User: The target is a phage integrase SAM-like domain-containing protein from Bacteroidales.

Target sequence: MLTVSQLLQARPDYFENHEKIKNGKLVKSVGTASMYKQLRNSLANFVQTKFRKELSRYYFTDITQTCLLEYVVFLEKRGIENGNKAGLRQLLRMFRALVNHAADELHMYGANPAIFESAAEKMARG

Starting minibinder: QSRDYAAALVFSLLFKADDDETFDEVLSRHRGIIRRALEENGGKLRFSPEDRAEMQEVAREFFGR

Co-folded model of the target and the binder:
């Protein structure tokens, strides 16, 4: 079964190869592959900083609302320290995309996209 | 259930942001609220009634335009 780190290795590889139609010069989904690589590096830094673990020891069951808010705080702090807040929004969106993919297409244990649902959507669903 | 309604409201606002500037503003408006929720309850995520009220006012500002 794939882990968070294994999926973050596979997703960039998929996007780099999925759009390759004719020759090796055709660049498709480079931005998506790049964003997943950035997410991988960012999460590895977060998990090491917050939990003193390698990313290989971080599981989808660890991705809770508390953890997600701590990640957002981590990203903001790093953006302020580096004088560059670009990409925080995209990293969060890629994190959501990762969890959605794991849950909806791969049916991975512990992947829970509901942590990203708005309160209004939850109440309307009932 | 592992979800907190107030946390979901924060994420709703963050995901509705159409650009980095709006995202940064929403996050800035919630910075103290998030920090208090993470730090003040022994590691349990909890939003005070005062912080919940503030979050609803910010949400009205962004949703109601």
């Amino acid at each position: 079964m794939l882990t968070v780190s294994q999926l973050l290795q596979a997703r960039p590889d998929y996007f780099e190869n999925h759009e390759k139609i004719k020759n090796g010069k055709l660049v498709k989904s480079v931005g998506t592959a790049s964003m997943y690589k950035q997410l991988r590096n960012s999460l590895a830094n977060f998990v090491q900083t917050k939990f003193r673990k390698e990313l290989s020891r971080y599981y989808f069951t660890d991705i809770t609302q508390t953890c997600l808010l701590e990640y957002v705080v981590f990203l903001e702090k790093r953006g302020i320290e580096n004088g560059n807040k670009a990409g925080l929004r995209q990293l969060l969106r890629m994190f959501r995309a990762l969890v959605n993919h794991a849950a909806d297409e791969l049916h991975m244990y512990g992947a829970n996209p509901a942590i990203f649902e708005s309160a209004a959507e939850k109440m309307a669903r009932g | 259930q592992s979800r907190d309604y107030a946390a979901a409201l924060v994420f709703s606002l963050l995901f509705k942001a159409d650009d980095d500037e709006t995202f940064d503003e929403v996050l800035s408006r919630h910075r103290g609220i998030i920090r208090r929720a993470l730090e003040e309850n022994g590691g349990k995520l909890r939003f005070s009634p005062e912080d919940r009220a503030e979050m609803q006012e910010v949400a009205r500002e962004f949703f109601g335009r």

All structures and binding effects discussed here are predicted, not measured. How does the binder variant A7Q/F23W fare?

Model: It ranks far lower than the starting design, which remains the parent. Ala7 in binder helix 1 rests against target Gln65, and Phe23 in helix 2 against target Leu88, Arg89 and Leu92. Either larger replacement may crowd the interface, but no reliable pose emerges to show this.

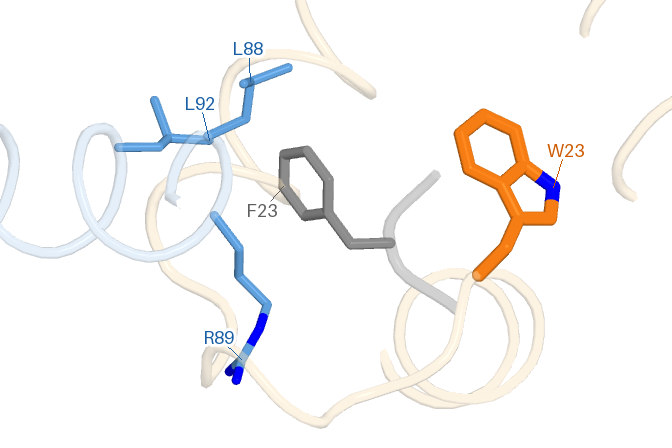
F23W overlaid on the parent's pose, with the old side chain gray, the new one orange, and target Leu88, Arg89 and Leu92 blue. Dashes in these pictures mark polar contacts in a single prediction; the text counts only contacts that most of the models share.

User: What about R3S/F11R/L38D?

Model: This variant ranks far worse and cannot be placed confidently. It removes Arg3's salt bridge to target Glu117, puts a charge where Phe11 meets target Leu68 and Leu69, and puts an acid where Leu38 meets target Leu69 and Glu70. Any of these could contribute.

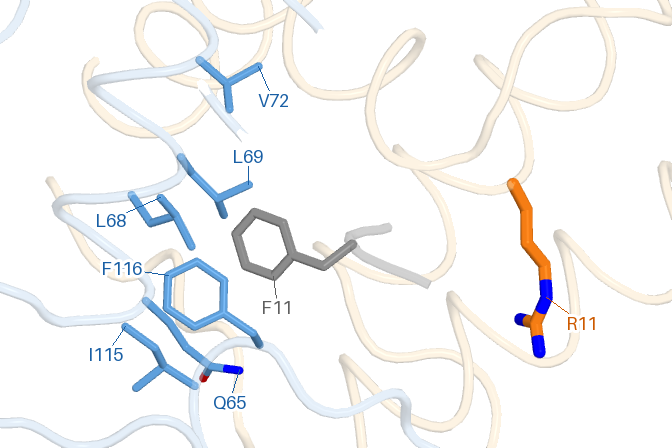
F11R on the parent's pose, near target Leu68, Leu69 and Phe116.

User: And L27P?

Model: It is predicted to be strongly deleterious, leaving the pose uncertain. Binder Leu27 lies against target Val72 and Glu76. Proline lacks the amide hydrogen for helical hydrogen bonding and probably distorts helix 2.

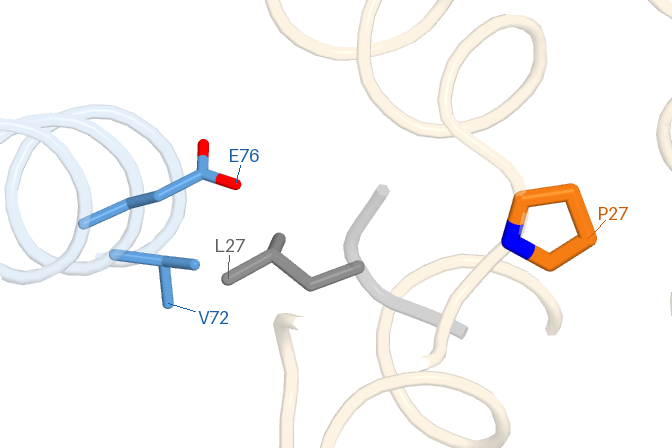
L27P on the parent's pose, beside target Val72 and Glu76.

User: What does D19Q/F23Q do?

Model: It ranks far lower, without a dependable pose. Asp19, in a binder loop, only grazes target Arg89, so losing Phe23's packing against target Leu88 and Leu92 seems the likelier cause, though the pair cannot establish that.

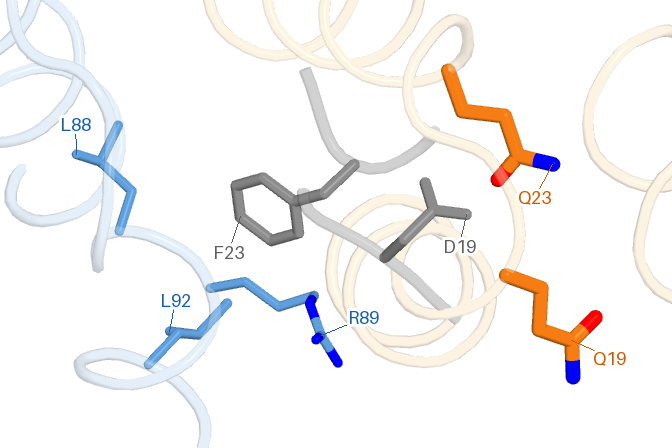
D19Q/F23Q overlaid on the parent's pose, with target Leu88, Arg89 and Leu92.

User: How does L27F compare?

Model: It is far inferior by the score, with no trustworthy pose. Phenylalanine is still hydrophobic, so its rigid ring may simply be too bulky for leucine's place against target Val72 and Glu76.

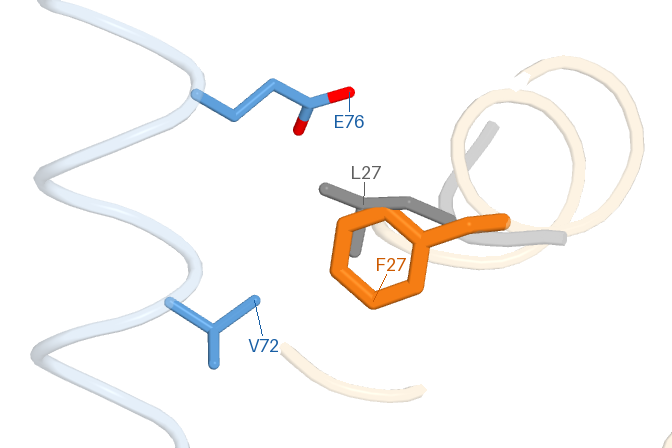
L27F on the parent's pose, next to target Val72 and Glu76.

User: What happens with R3V?

Model: R3V ranks higher and becomes the parent. In the binder's N-terminal loop, Arg3 touches target Ala114 and pairs with target Glu117, but also sits near the target's positively charged Lys122. Valine keeps only the Ala114 contact, suggesting that relief from repulsion outweighs the lost salt bridge.

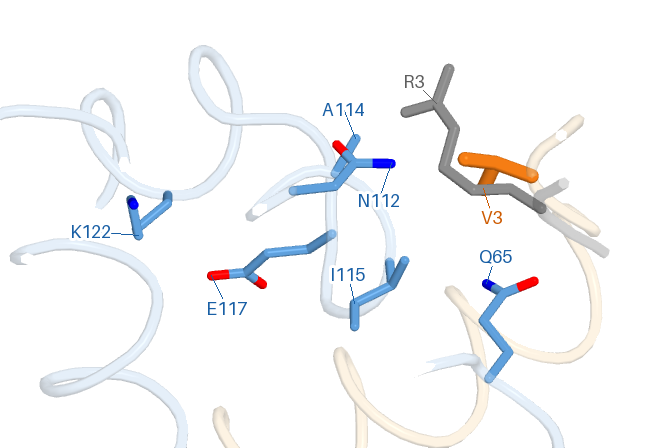
R3V with target Ala114, Glu117 and Lys122.

User: And K16R/L45T?

Model: The pair is expected to reduce affinity sharply, and its placement is uncertain. Binder Lys16 has no stable target contact, whereas the loop residue Leu45 leans on target Gln65 and Leu69. Smaller, more polar threonine may cover that patch poorly.

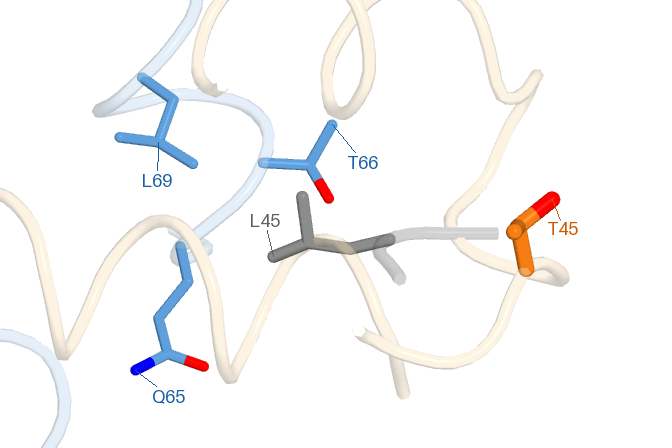
L45T on the parent's pose, beside target Gln65, Thr66 and Leu69.

User: How does R31N fare?

Model: It ranks worse. Arg31 in helix 2 forms a salt bridge with target Glu76. Asparagine instead hydrogen-bonds to Glu76 and the target's Val72 backbone. The pose shifts, bringing other contacts with target Val72 and Val73 but separating binder Leu38 from target Thr66 and Leu69. The gains apparently do not repay the losses.

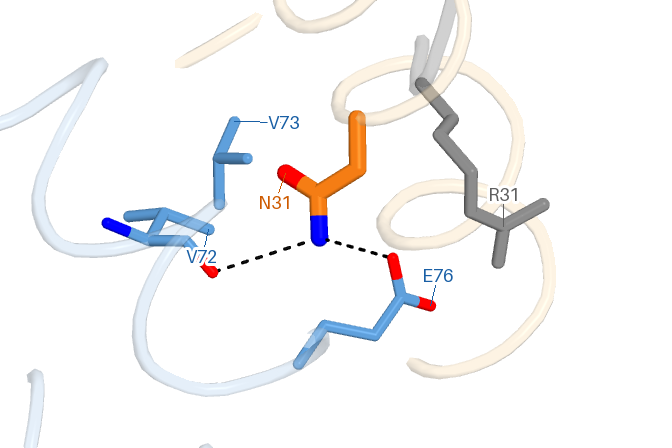
R31N with target Val72, Val73 and Glu76.

User: What about Q1S/D4E/R46D?

Model: This variant ranks far lower and yields no reliable complex. All three are binder loop positions: Gln1 brushes target Thr64, Asp4 makes a backbone hydrogen bond to target Gln65, and Arg46 has no lasting contact. These contacts do not explain so large a drop.

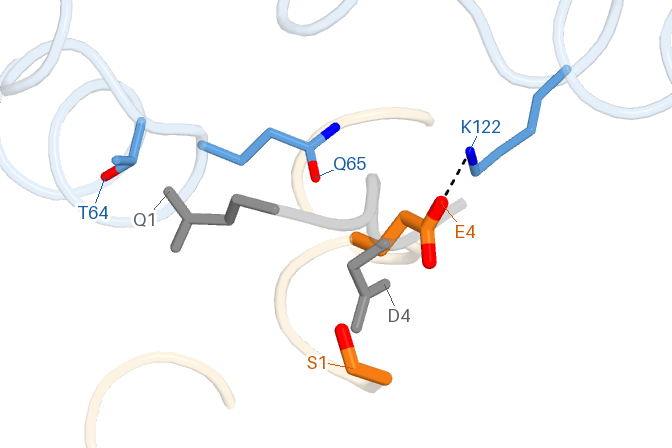
D4E and Q1S with target Thr64, Gln65 and Lys122.

User: And F11M/D18P/A37S?

Model: It is inferior by the score. In helix 1, Met11 keeps target Leu68 and Leu69 but trades Phe116 for Leu92. Binder Pro18 gains a backbone hydrogen bond to target Arg89, while Ser37 stays off the interface. The binder shifts, and its Asp4 and Phe15 lose hydrogen bonds to target Gln65 and Arg93, respectively. No single mutation can be blamed.

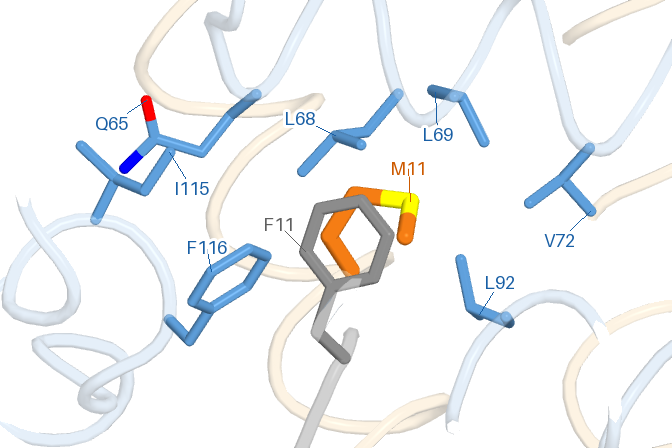
F11M among target Leu68, Leu69, Leu92 and Phe116.

User: What does F23Q do alone?

Model: It is predicted to be strongly deleterious, with no settled pose, so the drop does not require D19Q. Polar glutamine presumably cannot replace the ring against target Leu88, Arg89 and Leu92.

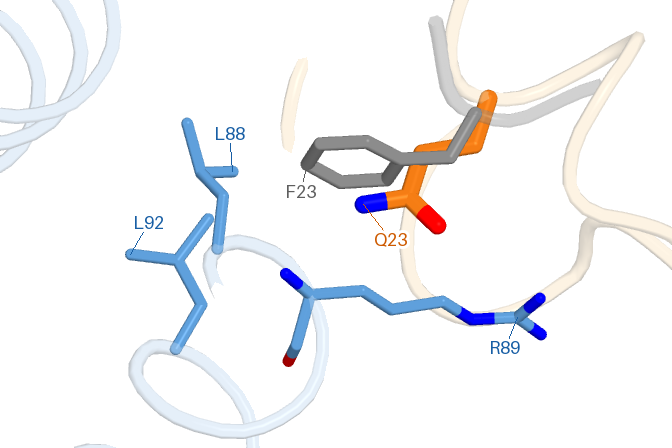
F23Q with target Leu88, Arg89 and Leu92.

User: How about F15M/F23Y/L27I?

Model: It ranks far worse, and the binding mode is unresolved. Phe15 in helix 1 nestles against target Leu92, Arg93, Arg96 and Phe116. The variant removes that ring, adds a hydroxyl at binder position 23 and puts a beta-branched residue in helix 2. Their effects cannot be separated.

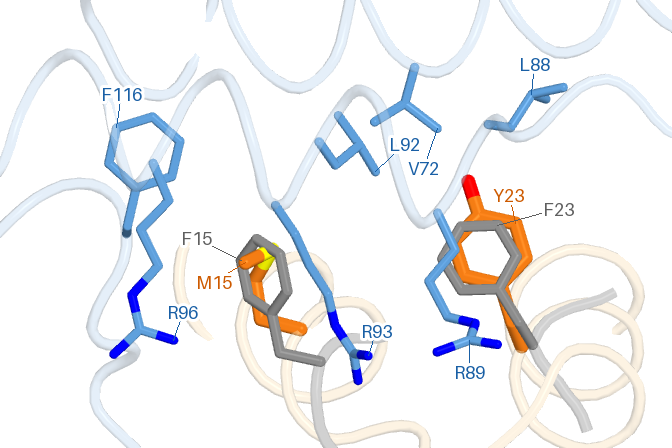
F15M and F23Y with target Leu88, Leu92, Arg93 and Phe116.

User: And F11M/F15L?

Model: This pair is expected to enhance affinity and joins R3V in the parent. Met11 keeps target Leu68 and Phe116, exchanging Leu69 for Val72 and Leu92. Leu15 retains Phe15's packing partners, though not its backbone hydrogen bond to target Arg93. Binder Ser12 gains hydrogen bonds to the target backbone at Phe116 and Ser118. Slimmer side chains may let helix 1 settle better, but neither mutation is tested alone.

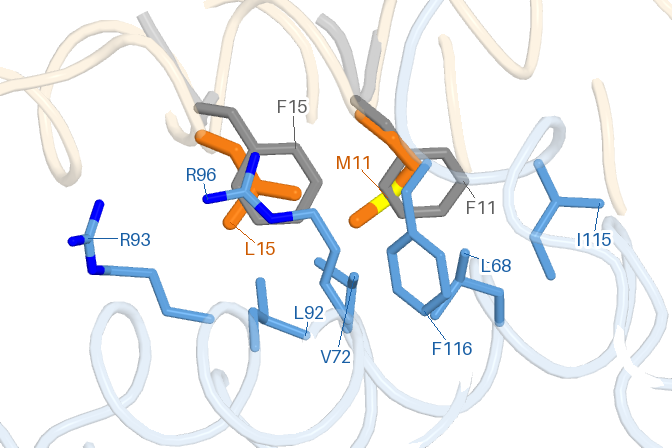
F11M/F15L with target Leu68, Val72, Leu92 and Phe116.

User: What happens with M11W/A17E/F23E?

Model: It ranks far lower, lacking a credible pose. Tryptophan may overfill Met11's space among target Leu68, Val72, Leu92 and Phe116, while Glu23 puts a charge on a largely hydrophobic patch. Binder Ala17 bonds to target Arg89 through its backbone, so that mutation is harder to judge.

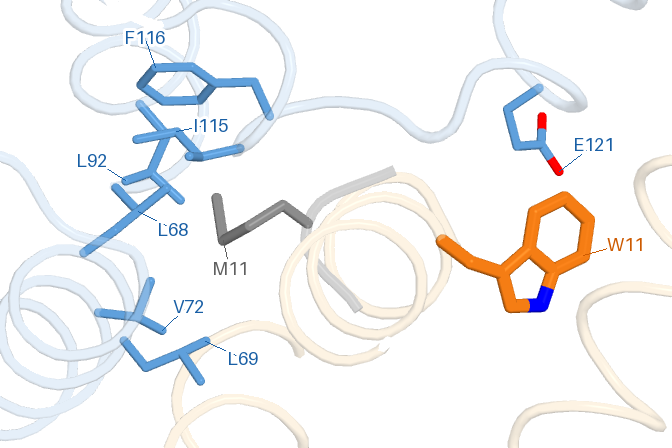
M11W on the parent's pose, among target Leu68, Val72, Leu92 and Phe116.

User: How does L15K/R35T/L45Y compare?

Model: It ranks worse. Lys15 leaves leucine's site around target Leu92 and Phe116 for a salt bridge with target Glu121. Tyr45 loses the packing against target Gln65, Thr66 and Leu69, Thr35 loses only glancing contacts, and the binder shifts. The new charge pair seems a poor exchange for that packing.

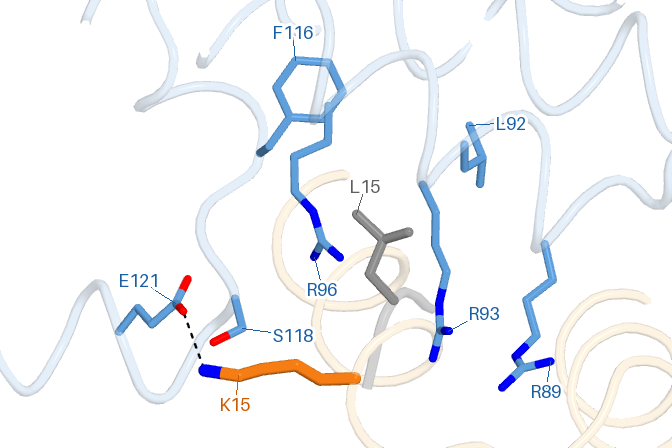
L15K with target Leu92, Phe116 and Glu121.

User: What about Q1S/D24F/L27A?

Model: It is superior by the score, and all three mutations carry forward. Asp24 in helix 2 has no stable contact, but Phe24 reaches target Glu76, Gly79, Ile80 and Lys85. Ala27 still touches target Glu76, and Ser1 stays free, while binder Ser12 loses its bond to target Phe116. The added packing plausibly helps, perhaps with alanine making room, though no variant isolates it.

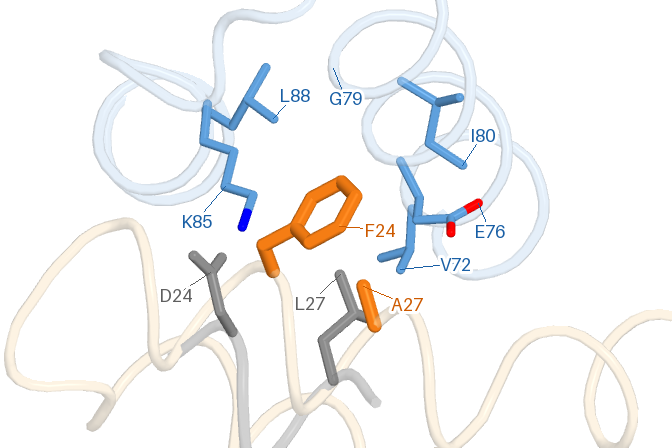
D24F and L27A with target Glu76, Gly79, Ile80 and Lys85.

User: And S12W/L45H?

Model: It ranks far lower and cannot be positioned reliably. Tryptophan removes the small hydroxyl side chain at target Ser118, and histidine makes the contact with target Leu69 more polar. Either could be responsible.

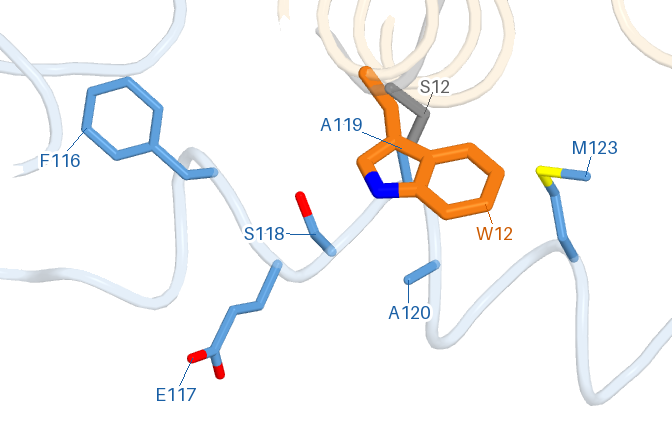
S12W with target Phe116, Ser118 and Ala119.

User: Which design ranks best overall?

Model: The one carrying Q1S/R3V/F11M/F15L/D24F/L27A, which ranks far higher than the start and has a confidently predicted interface.

Its sequence: SSVDYAAALVMSLLLKADDDETFFEVASRHRGIIRRALEENGGKLRFSPEDRAEMQEVAREFFGR

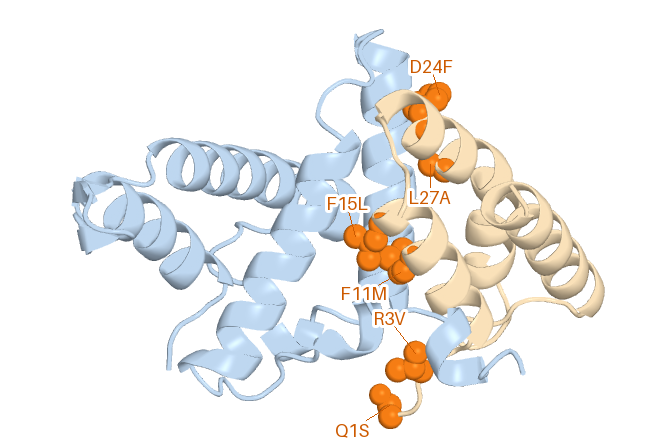
The final complex, with the target pale blue, the binder pale orange and the mutated side chains as orange spheres.

User: What does this target want from a binder?

Model: The predictions favor well-fitted hydrophobic side chains on two helices. On helix 1, Met11 and Leu15 together cover target Leu68, Leu92 and Phe116. On helix 2, Phe23 meets target Leu88 and Leu92, and Phe24, paired with a small Ala27, extends the interface to target Ile80. In the loops, Val3 suits target Ala114, and Leu45 covers target Leu69.

Polar contacts border this core: binder Asp20 and Arg31 form salt bridges with target Arg89 and Glu76, and binder Ser12 hydrogen-bonds to target Ser118.

The predictions disfavor glutamine at binder position 23, proline or phenylalanine at 27, and asparagine at 31. Less certainly, because those mutations come in groups, they also argue against charges at 11, 15 or 23, tryptophan at 11, 12 or 23, and replacing Leu45.